The target is a DUF2922 domain-containing protein.

Target sequence: METNLELVFLATDGKTVRITVNDPKDDLNEEIIRNVMNQILTANVFETSSGASLASIKEARKISKNTEVFSL

Starting minibinder: SPETDEERFERIKRKLEMIFAVSPVLRNSPKAVRKGKAILKKYTAKKNAGELSDKVLRDMLSDVKTLFLKYQLAYPQ

A model of the two together, with the target as the first chain:
């Protein structure tokens, strides 16, 4: 099973920005994720392709993909 | 006016410093600290050799982002 964490922000230009973390830790909770997302806003380490800054947190998503292989 | 490669290097270096300033997890991880120092050493050497380029600076920023995200949200390597 492949699991990704998506951190979703709104940029100052009104567009959404998604930052993807592959293979996230199993023990992440809402508080930890929110704290890291606030750090991202403060540190300004992620810039959009247009140069807009990240303005606010929108949501976080955990996406799991399960692959079933049928050997034909 | 366009940012020079050296200005861009300094801006990314400040981002590297800032991730340690905002994250107790990074500050308190000997592995993360060593990795941060290695990143700075690698790209400072490229700057001093006149080898900064758009690709090199994109790689530098990618290394900073990866350090920040992986040590806090993923299993570190």
């Amino acid at each position: 099973m492949e699991t990704n964490l998506e951190l979703v922000f709104l940029a100052t230009d009104g567009k959404t920005v998604r930052i993807t973390v592959n293979d996230p830790k199993d023990d992440l909770n809402e508080e930890i994720i929110r704290n890291v997302m606030n750090q991202i806003l403060t540190a300004n380490v992620f810039e959009t392709s247009s140069g807009a800054s990240l303005a606010s947190i929108k949501e976080a998503r955990k996406i799991s993909k399960n692959t079933e292989v049928f050997s034909l | 006016s366009p940012e020079t490669d050296e200005e861009r290097f300094e801006r990314i270096k400040r981002k590297l410093e800032m991730i340690f300033a905002v994250s107790p997890v990074l500050r308190n991880s000997p592995k993360a600290v060593r990795k941060g120092k290695a990143i700075l050493k690698k790209y400072t050497a490229k700057k001093n050799a006149g080898e900064l380029s758009d690709k090199v600076l994109r790689d530098m920023l990618s290394d900073v982002k990866t350090l920040f995200l992986k040590y806090q949200l993923a299993y570190p390597q």

Nothing here was measured; all structures and effects on binding are predictions.

## Round 1: V22Y and A74W

Predicted affinity with V22Y and A74W was severely compromised. Tyr22 kept the backbone hydrogen bond to target Gln39 but lost valine's packing against it, while Trp74 bonded to the backbone of target Asn22. Nearby, binder Leu69 and Tyr75 lost contacts, suggesting that the added bulk disturbed the fit.

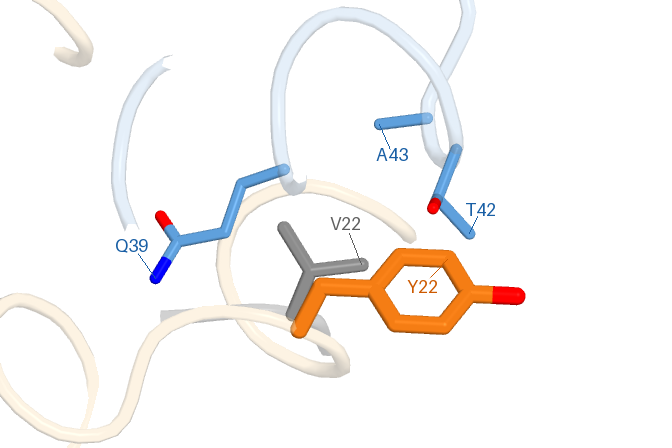
V22Y, with the old side chain in gray, the new one in orange, and target Gln39, Thr42 and Ala43 in blue. In every panel, a dashed line is a polar contact in that particular model; the description keeps to bonds found in a majority of the models.

## Round 2: K15W and P24L

K15W with P24L appeared to leave modelled affinity far lower. Binder Lys15 had formed a salt bridge with target Glu47 and a hydrogen bond to the Asn44 backbone; the uncharged tryptophan only rested against Val45. The binder also sat differently, with Leu24 reaching target Lys25.

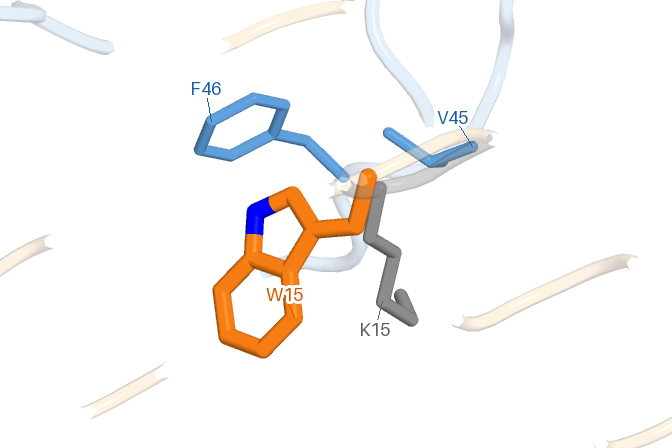
K15W near target Val45 and Phe46, with the old binder laid onto the new pose.

## Round 3: K15W, V22D and L73M

The predictions placed K15W, V22D and L73M together below the current lead, still the starting design. Met73 extended leucine's hydrophobic contacts to target Leu7 and Ile33. However, Trp15 gave up the salt bridge to target Glu47, and Asp22 lost valine's packing against target Gln39, Thr42 and Ala43. These losses may have outweighed any gain.

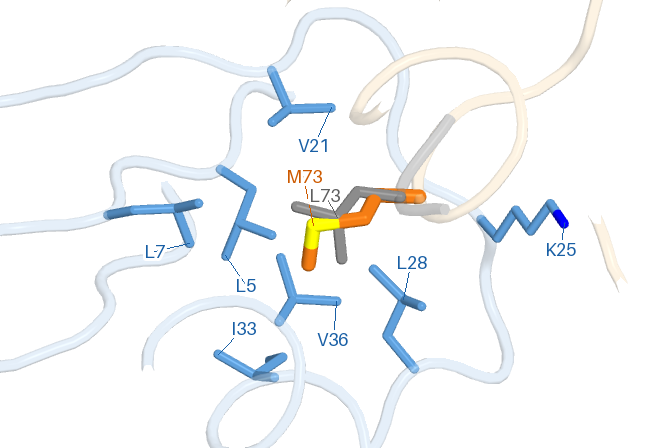
L73M among target Leu5, Leu7, Val21, Leu28, Ile33 and Val36.

## Round 4: F68S and A74Y

Between the current lead and the variant with F68S and A74Y, the better predicted binder was the lead. Phe68, on binder helix 4, had covered Val36, Gln39 and Ile40 of a target helix, whereas the small, polar serine made no lasting contact. Tyr74 only grazed the target, and the binder shifted.

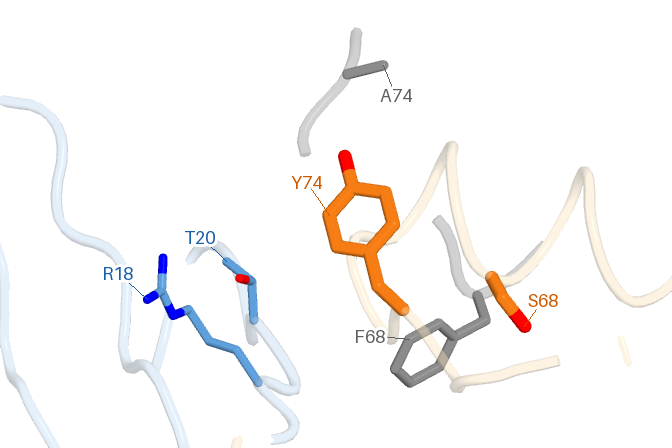
A74Y and F68S with target Arg18 and Thr20, the old binder overlaid on the new pose.

## Round 5: M18S, L69R and Y71A

When M18S, L69R and Y71A were introduced, predicted binding declined sharply. The complex could not be modelled reliably, so only the old contacts offered clues. Binder Met18 had touched target Ala43, and Leu69 had lain against target Ile19, Val21 and Phe46, a nonpolar patch probably ill suited to a charged arginine.

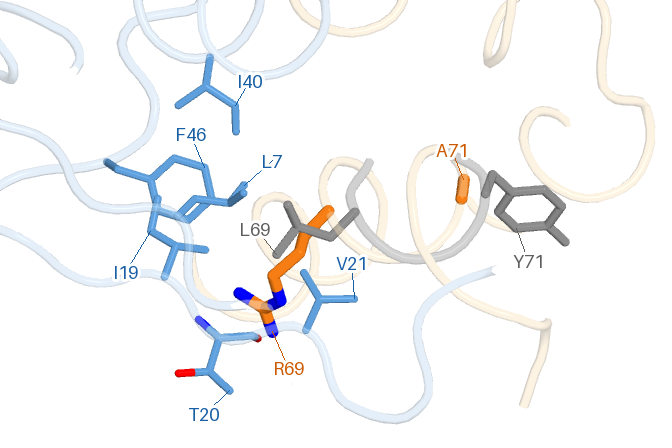
L69R and Y71A with target Ile19, Val21 and Phe46.

## Round 6: F68G, L69M and Y75D

Predicted affinity for the F68G, L69M and Y75D variant fell steeply, and no dependable binding arrangement emerged. Glycine removed the ring that had covered the target helix and may have destabilized binder helix 4. Aspartate replaced a tyrosine that had bonded to target Asp26, possibly setting like charges together.

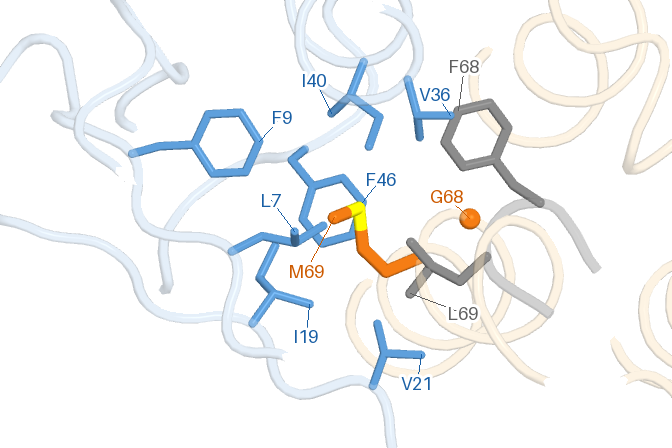
L69M and F68G with target Ile19, Val21, Val36, Ile40 and Phe46.

## Round 7: R11W and S23M

With R11W and S23M, computed affinity was compromised. Arg11, on binder helix 1, had formed a salt bridge with target Glu47, which tryptophan could not replace. Met23 found target Val21, but with the binder in a different orientation.

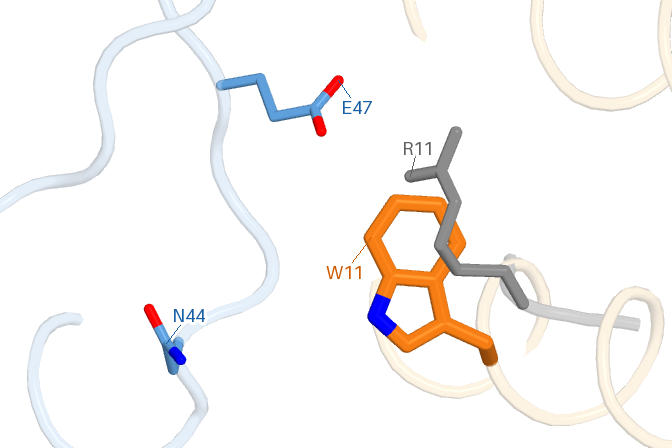
R11W with target Asn44 and Glu47.

## Round 8: M18Y and I19V

M18Y and I19V seemed to leave expected affinity lower. Tyr18 lay against target Ala43 as methionine had, but Val19, one carbon smaller than isoleucine, scarcely reached target Val45. That looser fit may explain the decline, although neither substitution was tested alone.

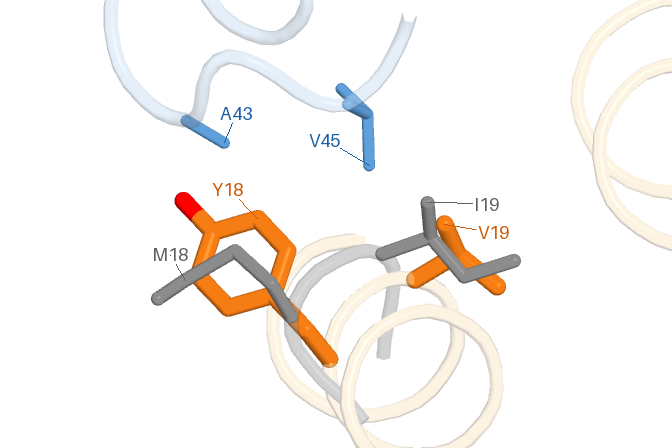
M18Y and I19V beside target Ala43 and Val45.

## Round 9: K65F, F68Y and Q72D

Modelling put K65F, F68Y and Q72D far below the current lead and could not place the binder with confidence. Tyr68 added a hydroxyl where phenylalanine had met a largely nonpolar surface, and Asp72 put a charge where glutamine had touched target Val36 and bonded to Gln39. Either could have been costly, as could replacing binder Lys65 beside target Phe46.

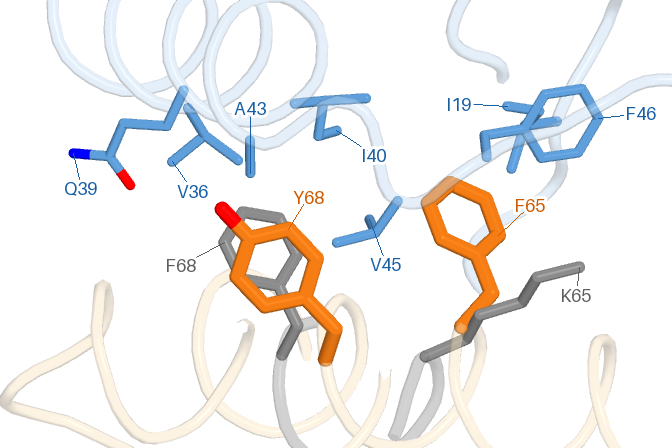
F68Y and K65F with target Val36, Gln39, Ile40, Val45 and Phe46.

## Round 10: D54E

Of the current lead and the D54E variant, neither was predicted to bind appreciably better. Both acidic side chains, on binder helix 4, lacked any persistent contact with the target. The starting design remained the lead.

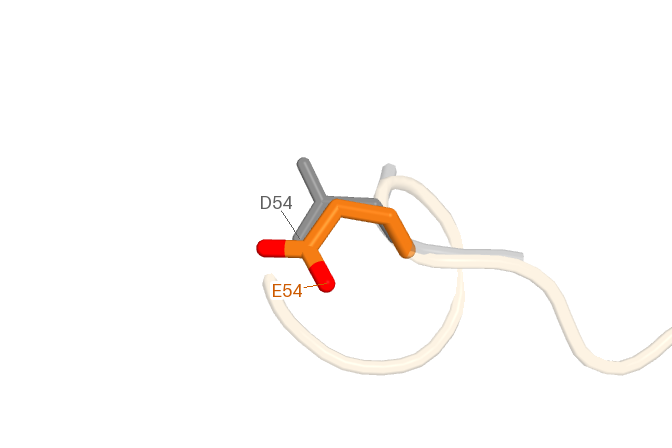
D54E, with no target residue close enough to be drawn.

## Round 11: K65Q and L73F

Once K65Q and L73F were introduced, predicted binding improved, and both were carried forward. Gln65 stayed against target Phe46 and added packing with Val45 and a hydrogen bond to its backbone. Phe73 kept leucine's hydrophobic partners and also reached target Leu7 and Ile33. Either gain may have helped, even as binder Tyr75 lost some contacts.

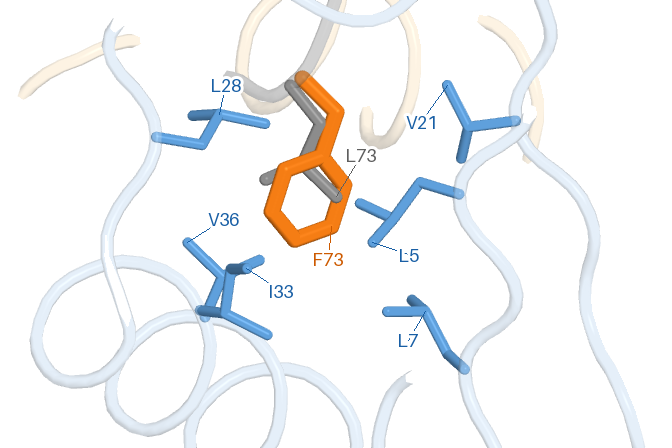
L73F among target Leu5, Leu7, Val21, Leu28, Ile33 and Val36.

## Round 12: Y71F, F73L and Y75K

Predicted affinity for the Y71F, F73L and Y75K variant went up, making it the current lead. Where Tyr75 had bonded to the backbone of target Asp26, Lys75 formed salt bridges with both Asp23 and Asp26, plus a backbone hydrogen bond with Asp23. Matching the charge of this acidic loop plausibly helped. Phe71 made a backbone hydrogen bond to target Lys25, while the restored Leu73 gave up target Leu7 and Ile33.

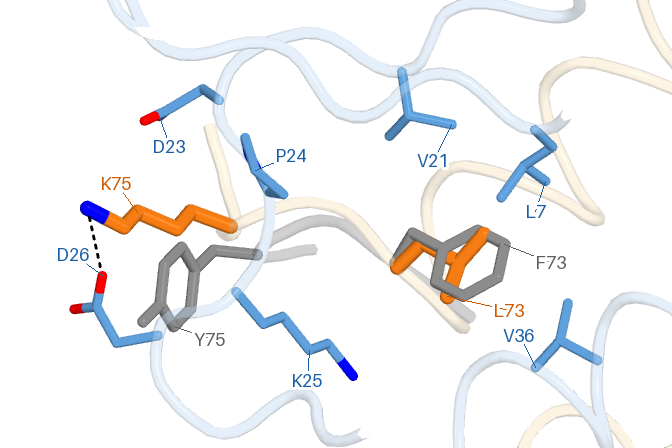
F73L and Y75K with target Val21, Asp23, Lys25, Asp26 and Val36.

## Round 13: I12V and A74S

Modelled affinity with I12V and A74S was essentially unaltered, and neither was kept. Binder position 12 did not engage the target with either side chain. Ser74 gained a hydrogen bond to the backbone of target Asn22, which alanine had only brushed, but perhaps this merely replaced a bond to water.

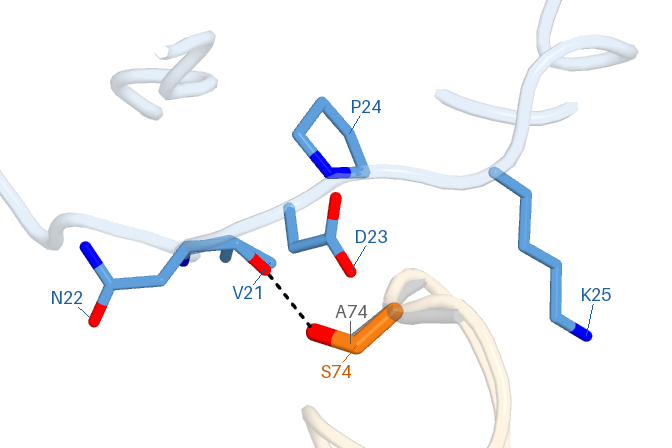
A74S beside target Val21 through Lys25.

## Round 14: V64T

V64T appeared to leave predicted affinity about where it was, and the lead stood. Valine and threonine are similar in size, and both only skimmed target Val45, so the new hydroxyl probably had little to gain or disturb.

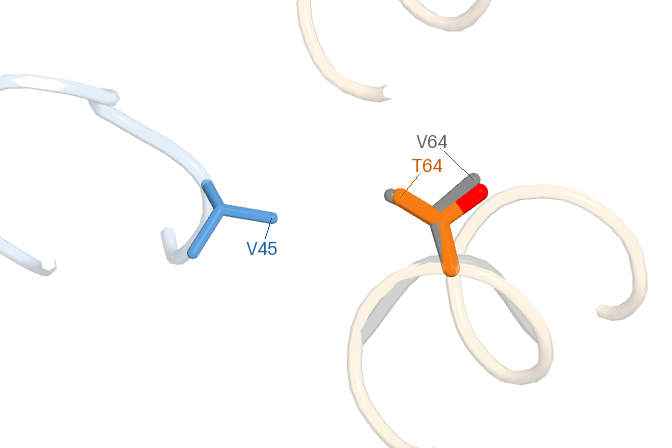
V64T near target Val45.

## Round 15: Q72N

The predictions placed Q72N above the current lead, and it was adopted. Asparagine, one methylene shorter, stayed against target Val36 but lost the hydrogen bond to Gln39, while a backbone hydrogen bond to target Lys25 appeared. This substitution came alone, so the gain belonged to it; the shorter side chain may have let the end of helix 4 settle against the target loop.

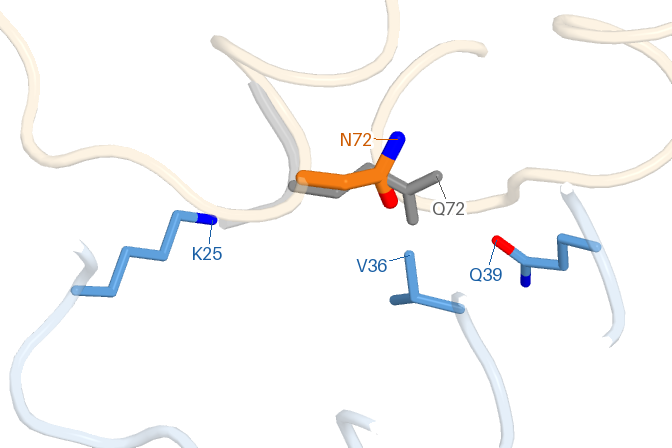
Q72N with target Lys25, Val36 and Gln39.

## Round 16: N72Y and A74I

Between the current lead and the variant with N72Y and A74I, the lead was by far the better predicted binder. Tyr72 added a hydrogen bond to target Gln39 and Ile74 met target Val21, but binder Phe68 lost its packing against target Gln39, and Leu73 lost target Leu5. The larger side chains may have displaced these neighbours, though the contacts hardly explained so large a drop.

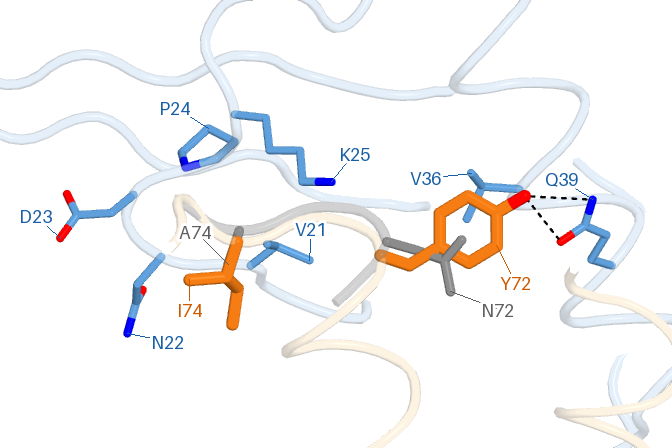
N72Y and A74I with target Val21, Lys25, Val36 and Gln39.

## The best design and the target's preferences

The best design was the lead from round 15. It carried K65Q, Y71F, Q72N and Y75K, had a confidently modelled interface, and was predicted to bind far better than the start.

Final sequence: SPETDEERFERIKRKLEMIFAVSPVLRNSPKAVRKGKAILKKYTAKKNAGELSDKVLRDMLSDVQTLFLKFNLAKPQ

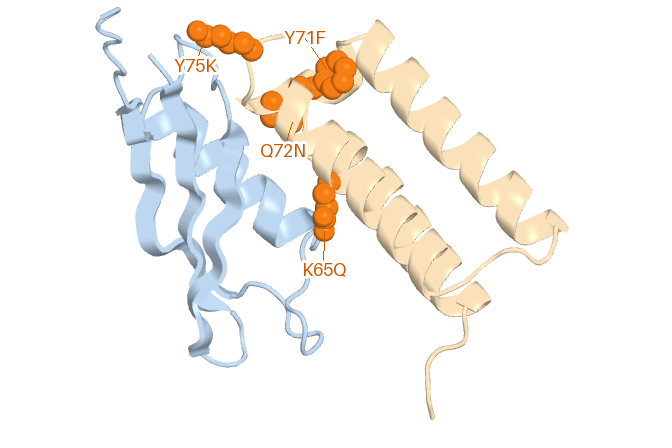
The final complex, with the target in pale blue, the binder in pale orange, and side chains that differ from the start as orange spheres.

The predictions favored a hydrophobic centre on binder helix 4: Phe68 against target Val36, Gln39 and Ile40, Leu69 against target Ile19 and Phe46, and Leu73 among target Leu5, Val21, Leu28 and Val36, where phenylalanine also fitted. On helix 1, they favored keeping Met18, Ile19 and Val22, nonpolar side chains that met the target between Gln39 and Val45.

Around this centre, the preferred designs set positive charges against the target's acidic loops, with binder Arg11 and Lys15 at target Glu47 and binder Lys75 at target Asp23 and Asp26. Amides suited binder positions 65 and 72, with Asn72 the only gain shown in isolation. Backbone hydrogen bonds tied binder positions 71 to 73 to target Lys25.

The predictions disfavored variants that put small or charged residues in the hydrophobic centre, replaced the basic residues at positions 11 or 15 with tryptophan, or placed a bulky side chain at position 74, where alanine or serine was tolerated. Each of those substitutions came with others, so their individual costs remain inferences.